# Mutating a minibinder against a bacterial acetyltransferase

A phenylalanine on a β-strand offers its aromatic ring at this site on a bacterial GCN5-related N-acetyltransferase. Nonpolar residues lie beside it, with aspartates and glutamines along one edge. The binder has 83 residues and meets the site with its first two helices.

Target sequence: MITLIKPSLHLEPEYLDYVSEWQESGESIVPSVVSKTFLPLEDFLEEQEQEERVAPTNWVTHSTYWLYDGETIVGAVNFRHDLNDQLQQVGGHIGYGIRPSARNKGYATEGLRQALEFARKRGLAFVLITCSADNTASGRVILTNGGQEIESYIKEDGTRVRRFIIPL

Starting binder: MKLTPQQKKQALSIRNFLKQQLEKKGKVSESNYKIYASLAKILLKKKGFDTSGLTLEVFKEILKSKSDEDFLKKFEKFYKKAR

A model of the two together, with the target as the first chain:
Amino acid sequence: MITLIKPSLHLEPEYLDYVSEWQESGESIVPSVVSKTFLPLEDFLEEQEQEERVAPTNWVTHSTYWLYDGETIVGAVNFRHDLNDQLQQVGGHIGYGIRPSARNKGYATEGLRQALEFARKRGLAFVLITCSADNTASGRVILTNGGQEIESYIKEDGTRVRRFIIPL
Amino acid sequence: MKLTPQQKKQALSIRNFLKQQLEKKGKVSESNYKIYASLAKILLKKKGFDTSGLTLEVFKEILKSKSDEDFLKKFEKFYKKAR
């Protein structure tokens, strides 16, 4: 059973293991907020607490969670509390990612389901979620959580971003 | 085609909800209107409405309504045209 938890120093060994796996995979860490691995964890946590209350320059307030199974950090979720112009096109309200070794176990689907509860408690009318068109697994996760596809966004380089609305 | 009393209540509820959400944003961009038009289609479809005629332009016109009665008149007009 996995749970979305607030990041904490008590889990620093688990965090370092999590980051190490992403780095060894050669993949970029998703969600991108968690890619700040150059910061000591304590500094990252302080930054996340501040940004949860006060929007960074040209951004929105947001919350970051770890997906935790009781032993391992299997993934992370970033919940953006509002949408700026960029987030309406790419990124949306909720970004998530699962570490390579933990994929295909339903963790993304359950993580998104729990993130939607946070969005409901915050009073959001809907959640916008996006994924790259070639990421069929992420599309299935969103659809399983009640996503209804809307018009895609086409980046300047021609790549297609699928966009979904989940009414709350 | 005329809306039933239940359909009128449902359409009003959705319109008022969307108007309230847009008012919270203050300044509304073209991109905002596109997102909320898509949300309107989704919410209306869930209530059994045919949304094929609900273009962005129609959506903006409906949101400019001054009263519940004005909205229902505009919505019923566009709903009839779409069919």
């Amino acid at each position: 059973m996995i749970t979305l938890i607030k990041p904490s120093l008590h889990l620093e060994p688990e965090y370092l293991d999590y980051v190490s796996e992403w780095q060894e995979s050669g993949e970029s860490i998703v969600p991108s907020v968690v890619s700040k691995t150059f910061l000591p964890l304590e500094d990252f946590l302080e930054e996340q607490e501040q940004e949860e209350r006060v929007a960074p320059t040209n951004w929105v307030t947001h919350s970051t969670y770890w997906l935790y199974d009781g032993e391992t950090i299997v993934g992370a979720v970033n919940f953006r509390h509002d949408l700026n112009d960029q987030l309406q096109q790419v990124g949306g309200h909720i970004g998530y990612g699962i570490r390579p070794s933990a994929r295909n176990k339903g963790y993304a689907t359950e993580g998104l389901r729990q993130a939607l509860e946070f969005a409901r408690k915050r009073g959001l009318a809907f959640v916008l979620i996006t994924c790259s068109a070639d990421n069929t697994a992420s599309g299935r996760v969103i659809l399983t959580n009640g996503g209804q596809e809307i018009e895609s966004y086409i980046k300047e380089d021609g790549t297609r971003v699928r966009r979904f609305i989940i009414p709350l | 085609m005329k809306l039933t009393p239940q359909q009128k209540k449902q359409a009003l509820s959705i319109r008022n909800f969307l108007k309230q959400q847009l008012e919270k944003k203050g300044k509304v961009s073209e991109s905002n209107y596109k997102i909320y038009a898509s949300l309107a289609k989704i919410l209306l479809k869930k209530k059994g409405f045919d949304t094929s005629g609900l273009t962005l332009e129609v959506f903006k016109e409906i949101l400019k309504s001054k009263s519940d009665e004005d909205f229902l008149k505009k919505f019923e007009k566009f709903y009839k045209k779409a069919r």

Nothing here is measured in a laboratory: structures and binding outcomes alike are computed.

## 1. L39K

Binder Leu39, on helix 2, rests against target Phe126, Ile165 and Pro167. If only mutants with better predicted binding are worth making, does L39K qualify?

Result: It does not; predicted binding drops. No reliable bound arrangement emerges, probably because a charge is costly to bury among nonpolar residues.

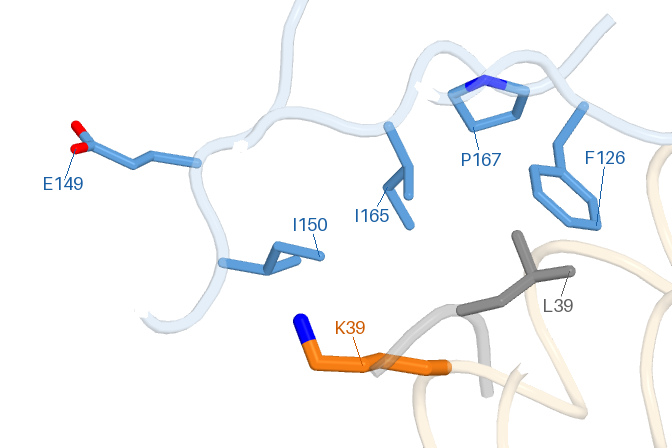
L39K near target Phe126, Ile165 and Pro167, with the old side chain gray, the new one orange and target residues blue. Only one of the repeated predictions is pictured each time, with dashes for its possible hydrogen bonds; the text goes by what most predictions agree on, which may be fewer bonds.

## 2. K25R, S38K, L43S

Binder Lys25, on helix 1, forms a salt bridge with target Asp82. On helix 2, Ser38 touches target Ile150 and Leu43 grazes target Pro167. How does K25R/S38K/L43S compare with the best design so far?

Result: It is predicted to fare worse and cannot be placed confidently on the target. A disturbed salt bridge or poorer nonpolar packing could contribute, but no single mutation can be blamed.

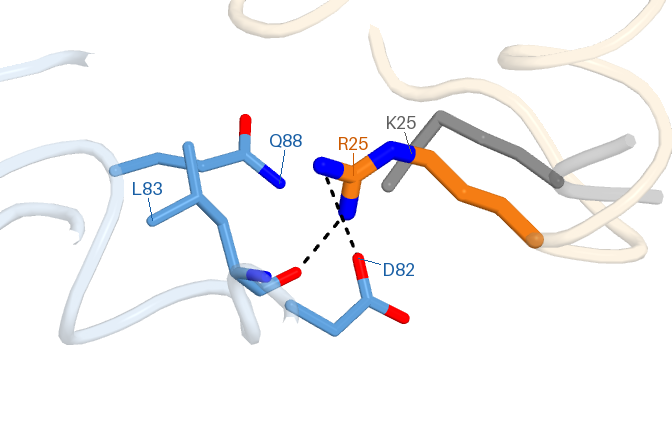
K25R near target Asp82, Leu83 and Gln88.

## 3. S13R

Binder Ser13, on helix 1, makes no lasting target contact. What does S13R do to binding?

Result: Predicted binding strengthens, and S13R is carried forward. Arg13 has no steady target partner either, so the contacts do not explain the gain.

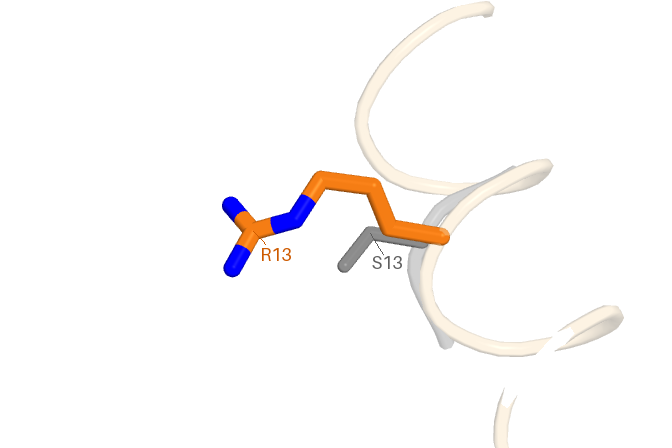
S13R, with no target residue close enough to draw.

## 4. S38L

Binder Ser38 lies against target Ile150. With S38L as the only change to the best design so far, would binding stay the same?

Result: No, it is predicted to decrease. Leu38 still meets Ile150, and binder Ser31 gains a hydrogen bond to target Asp85, but binder Leu39 loses target Ile165. The extra bulk may nudge helix 2 out of place.

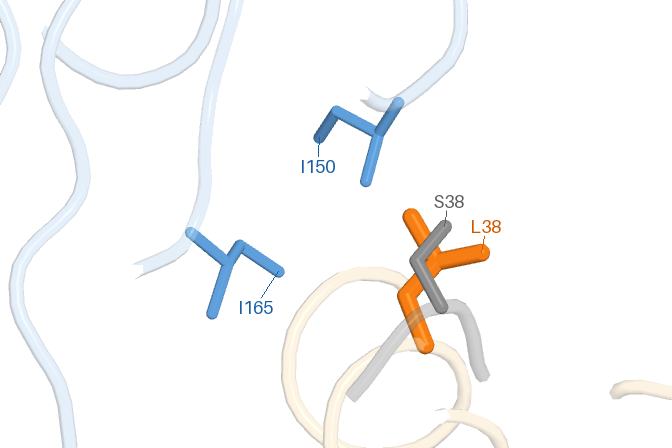
S38L beside target Ile150 and Ile165.

## 5. N32S, S38L, L39Y

On binder helix 2, Asn32 hydrogen-bonds to target Gln88 through backbone and side chain. Ser38 touches target Ile150, and Leu39 touches target Phe126 and Ile165. Does N32S/S38L/L39Y damage the interface?

Result: Yes, binding is expected to suffer, and no convincing complex emerges. S38L is unfavorable alone and may contribute, while the other mutations' effects remain unresolved.

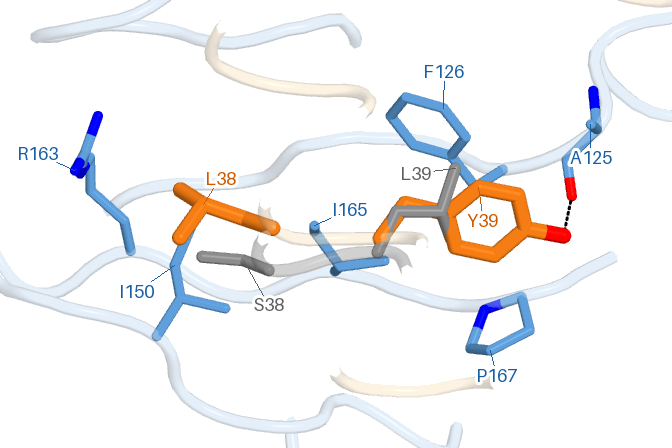
L39Y and S38L near target Phe126, Ile150 and Ile165.

## 6. L39F

Binder Leu39 contacts target Phe126 and Ile165. On a budget reserved for improvements, does L39F earn a place?

Result: It does; predicted binding rises, and L39F is kept. Phe39 reaches target Ala125, Phe126, Ile165 and Pro167. Its ring probably covers this nonpolar patch more fully, outweighing the loss of binder Ser31's hydrogen bond to target Gln88 and binder Ile42's contact with Pro167.

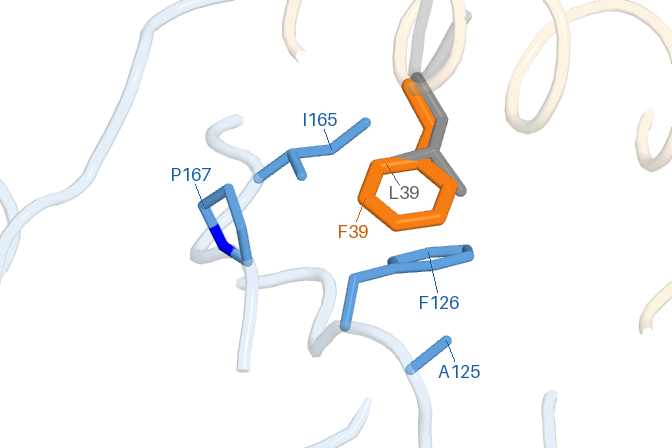
L39F among target Ala125, Phe126, Ile165 and Pro167.

## 7. I42M

Binder Ile42, on helix 2, sits against target Gln148 and Ile165. How does I42M fare against the best design so far?

Result: It fares far worse in the prediction. Met42 keeps both partners, so the contacts leave the drop unexplained. A flexible methionine may fit less snugly than branched isoleucine.

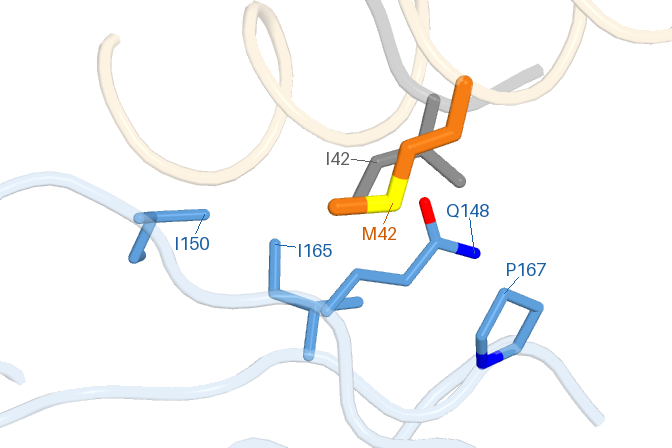
I42M near target Gln148, Ile165 and Pro167.

## 8. K46V

Binder Lys46, on helix 2, has no persistent target contact. What consequence does K46V have?

Result: Modelled binding becomes much weaker. Val46 also lacks a target partner, so the contacts offer no explanation. Losing a positive charge could matter, as could valine's low helix preference.

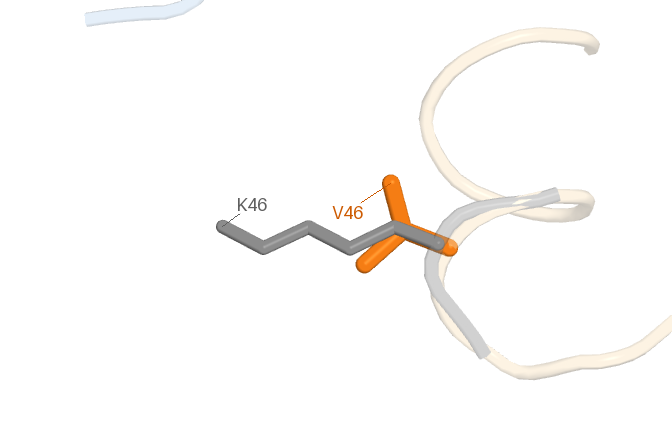
K46V, with no target residue within drawing range.

## 9. Q21H, N32M, F75L

Binder Gln21, on helix 1, touches target Ala125, and Asn32 hydrogen-bonds to target Gln88. Phe75, on binder helix 4, has no steady target contact. Would Q21H/N32M/F75L leave binding unchanged?

Result: No, predicted binding increases, and all three are kept. His21 still touches Ala125, and Leu75 stays outside the interface. Met32 retains the backbone hydrogen bond and packs against target Leu83 and Gln88.

Binder Ser29 gains a hydrogen bond to target Gln88, and Ser31 gains bonds to target Gln88 and Gln89, while binder Ile35 loses target Leu128. A closer fit at the polar edge may explain the gain, but credit belongs to the combination.

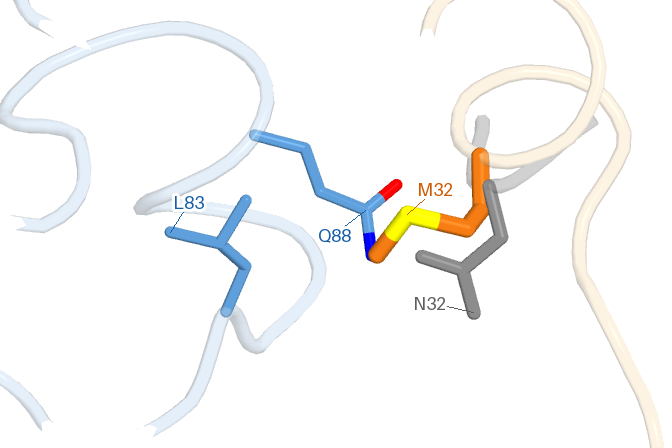
N32M beside target Leu83 and Gln88.

## 10. H21Y

Binder His21 rests on target Ala125. Does H21Y harm the interface?

Result: Yes, binding is predicted to suffer. Tyr21 touches the same alanine, so the contacts give no clear reason. Its larger ring may be harder to accommodate.

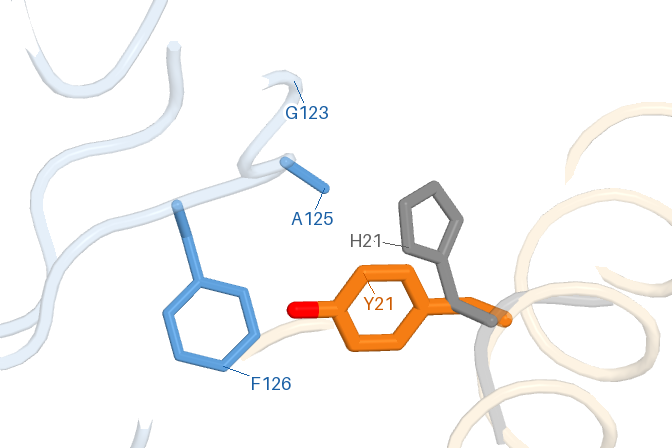
H21Y near target Gly123, Ala125 and Phe126.

## 11. H21Y, I35L, F39A

Binder His21 touches target Ala125, and Ile35, on helix 2, touches target Gln88 and Phe126. Binder Phe39 covers the nonpolar patch around Phe126. Does H21Y/I35L/F39A qualify as an improvement?

Result: No, predicted binding falls steeply, and the binder shifts. Tyr21 only brushes target Asp82 and Leu83, Leu35 trades Phe126 for target Leu128, and Ala39 keeps just target Phe126 and Ile165. New contacts appear elsewhere, but hydrogen bonds to target Gln88 and Gln89 are lost. Removing the Phe39 ring plausibly contributes, though its effect is not isolated.

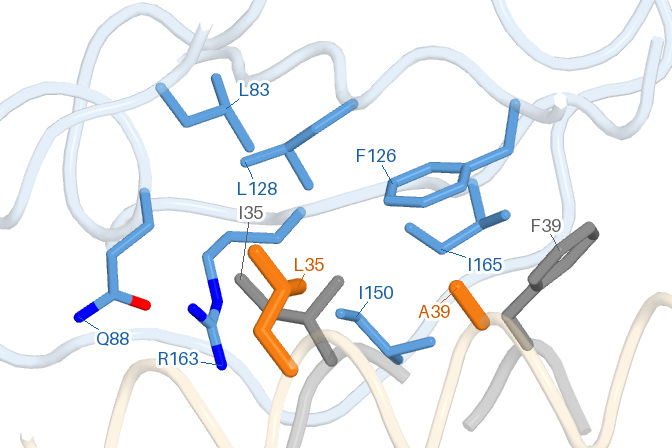
I35L and F39A near target Gln88, Phe126, Leu128 and Ile165.

## 12. I35L, L43V, K47R

Binder Ile35 contacts target Gln88 and Phe126, while Leu43 and Lys47, farther along helix 2, lack steady target partners. How does I35L/L43V/K47R fare?

Result: It is predicted to fare far worse. Leu35 meets target Phe126, Leu128 and Ile165, while Val43 and Arg47 gain no partners. Binder Ser31 loses its bond to target Gln89, and Met32 loses target Leu83, suggesting that the combination loosens the polar edge.

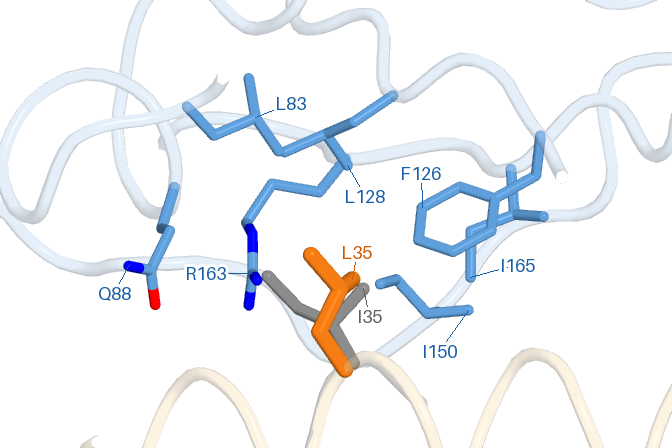
I35L near target Phe126, Leu128 and Ile165.

## 13. Y36M, F39P, I42V

On binder helix 2, Tyr36 touches target Phe126, Phe39 spans the surrounding patch, and Ile42 meets target Gln148 and Ile165. What does Y36M/F39P/I42V do to binding?

Result: Computed binding becomes much weaker, with no dependable placement on the target. Proline may distort the helix, and all three side chains shrink, so the cause cannot be singled out.

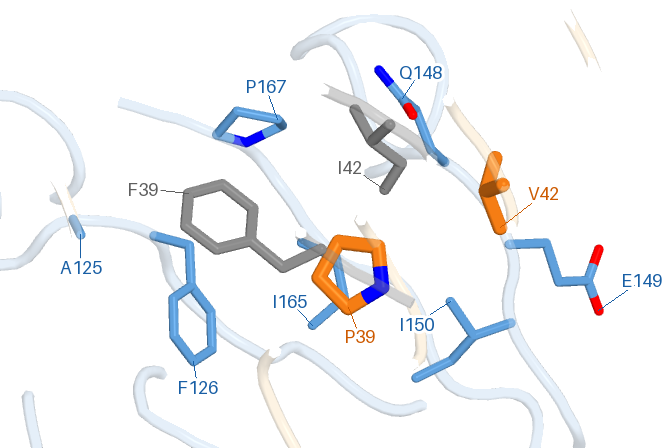
F39P and I42V near target Phe126, Gln148, Ile165 and Pro167.

## 14. I35L

Binder Ile35 leans on target Gln88 and Phe126. If I35L were the only change, would binding remain the same?

Result: Yes, predicted binding is about equal, and Ile35 stays. Leu35 keeps Gln88 and exchanges Phe126 for target Leu128, apparently an even trade. Binder Ser31 gains packing against Gln88 but loses its bond to target Gln89. I35L alone therefore does not account for the large losses in mutants 11 and 12.

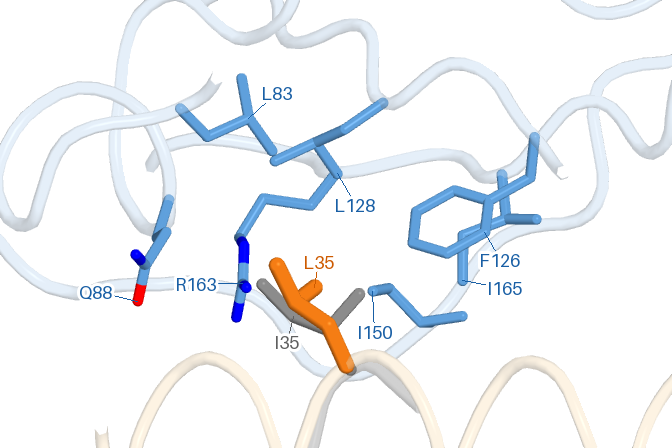
I35L beside target Gln88, Phe126 and Leu128.

## 15. N16H

Binder Asn16, on helix 1, makes no stable target contact. Does N16H impair binding?

Result: Yes, binding is expected to weaken. His16 makes no such contact either, leaving the loss unexplained.

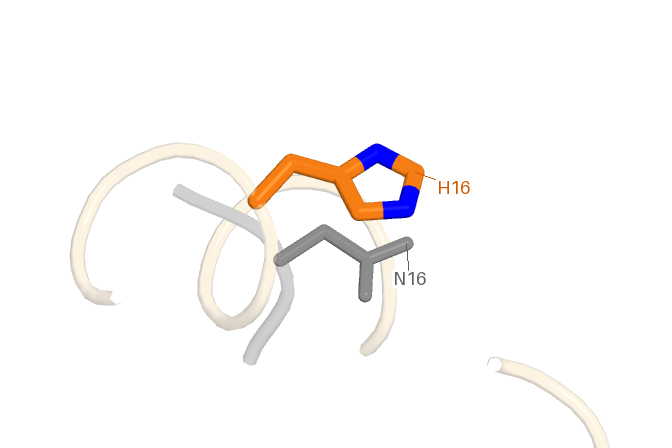
N16H, with no target residue near enough to show.

## 16. F39V

Binder Phe39 contacts target Ala125, Phe126, Ile165 and Pro167. If only improvements are funded, does F39V make the cut?

Result: It does not; predicted binding goes down. Val39 keeps only Phe126 and Ile165, although binder Ile42 and Leu43 pick up Pro167. Valine is probably too small to cover the patch.

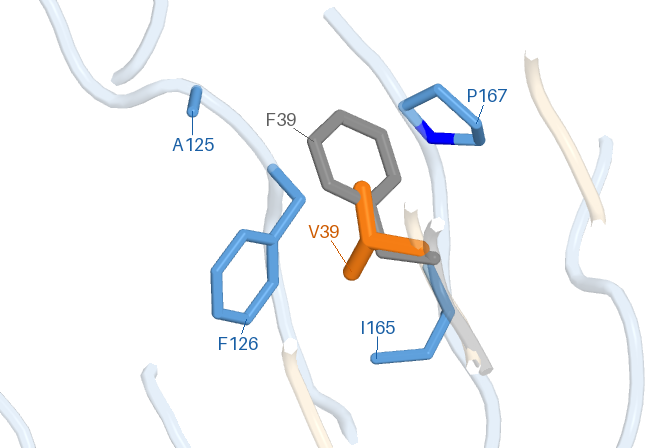
F39V among target Ala125, Phe126, Ile165 and Pro167.

## 17. K25S

Binder Lys25 forms a salt bridge with target Asp82. How does K25S compare with the best design so far?

Result: It is predicted to fare worse. Ser25 has no steady target contact, and losing the charge pair is the likely cost.

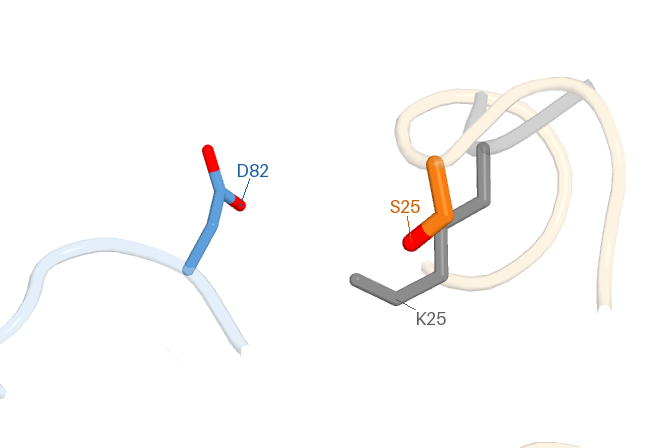
K25S near target Asp82.

## The best design and what this target favors

Mutant 9 is the overall best. It carries S13R, Q21H, N32M, L39F and F75L, and is predicted to bind far better than the starting design, with a confidently modelled interface.

Final binder: MKLTPQQKKQALRIRNFLKQHLEKKGKVSESMYKIYASFAKILLKKKGFDTSGLTLEVFKEILKSKSDEDFLKKLEKFYKKAR

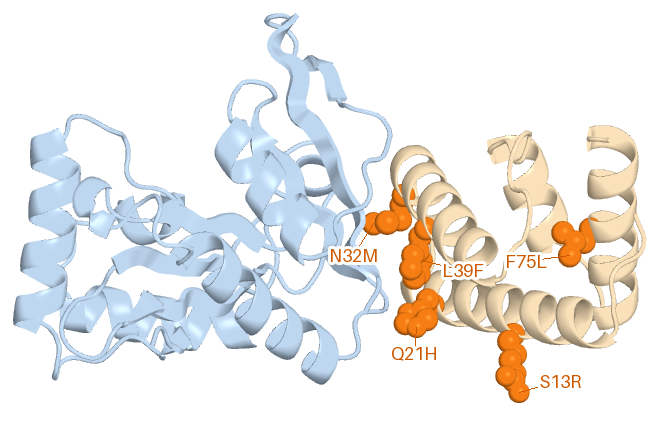
The final complex, with the target pale blue, the binder pale orange and side chains that differ from the start as orange spheres.

The predictions favor a largely nonpolar face on binder helix 2, with Phe39 covering the patch around target Phe126. Beside it sit Tyr36, isoleucine or leucine at 35, and isoleucine rather than methionine at 42. At the polar edge, they favor binder Lys25 paired with target Asp82. The best design also engages target Gln88 through binder Ser29, Ser31 and Met32, though their separate contributions are unknown.

The predictions argue against lysine or a small side chain at binder position 39, leucine at 38 and tyrosine at 21. They also favor keeping binder Arg13, Asn16 and Lys46, so a position without steady target contact is not necessarily free to change.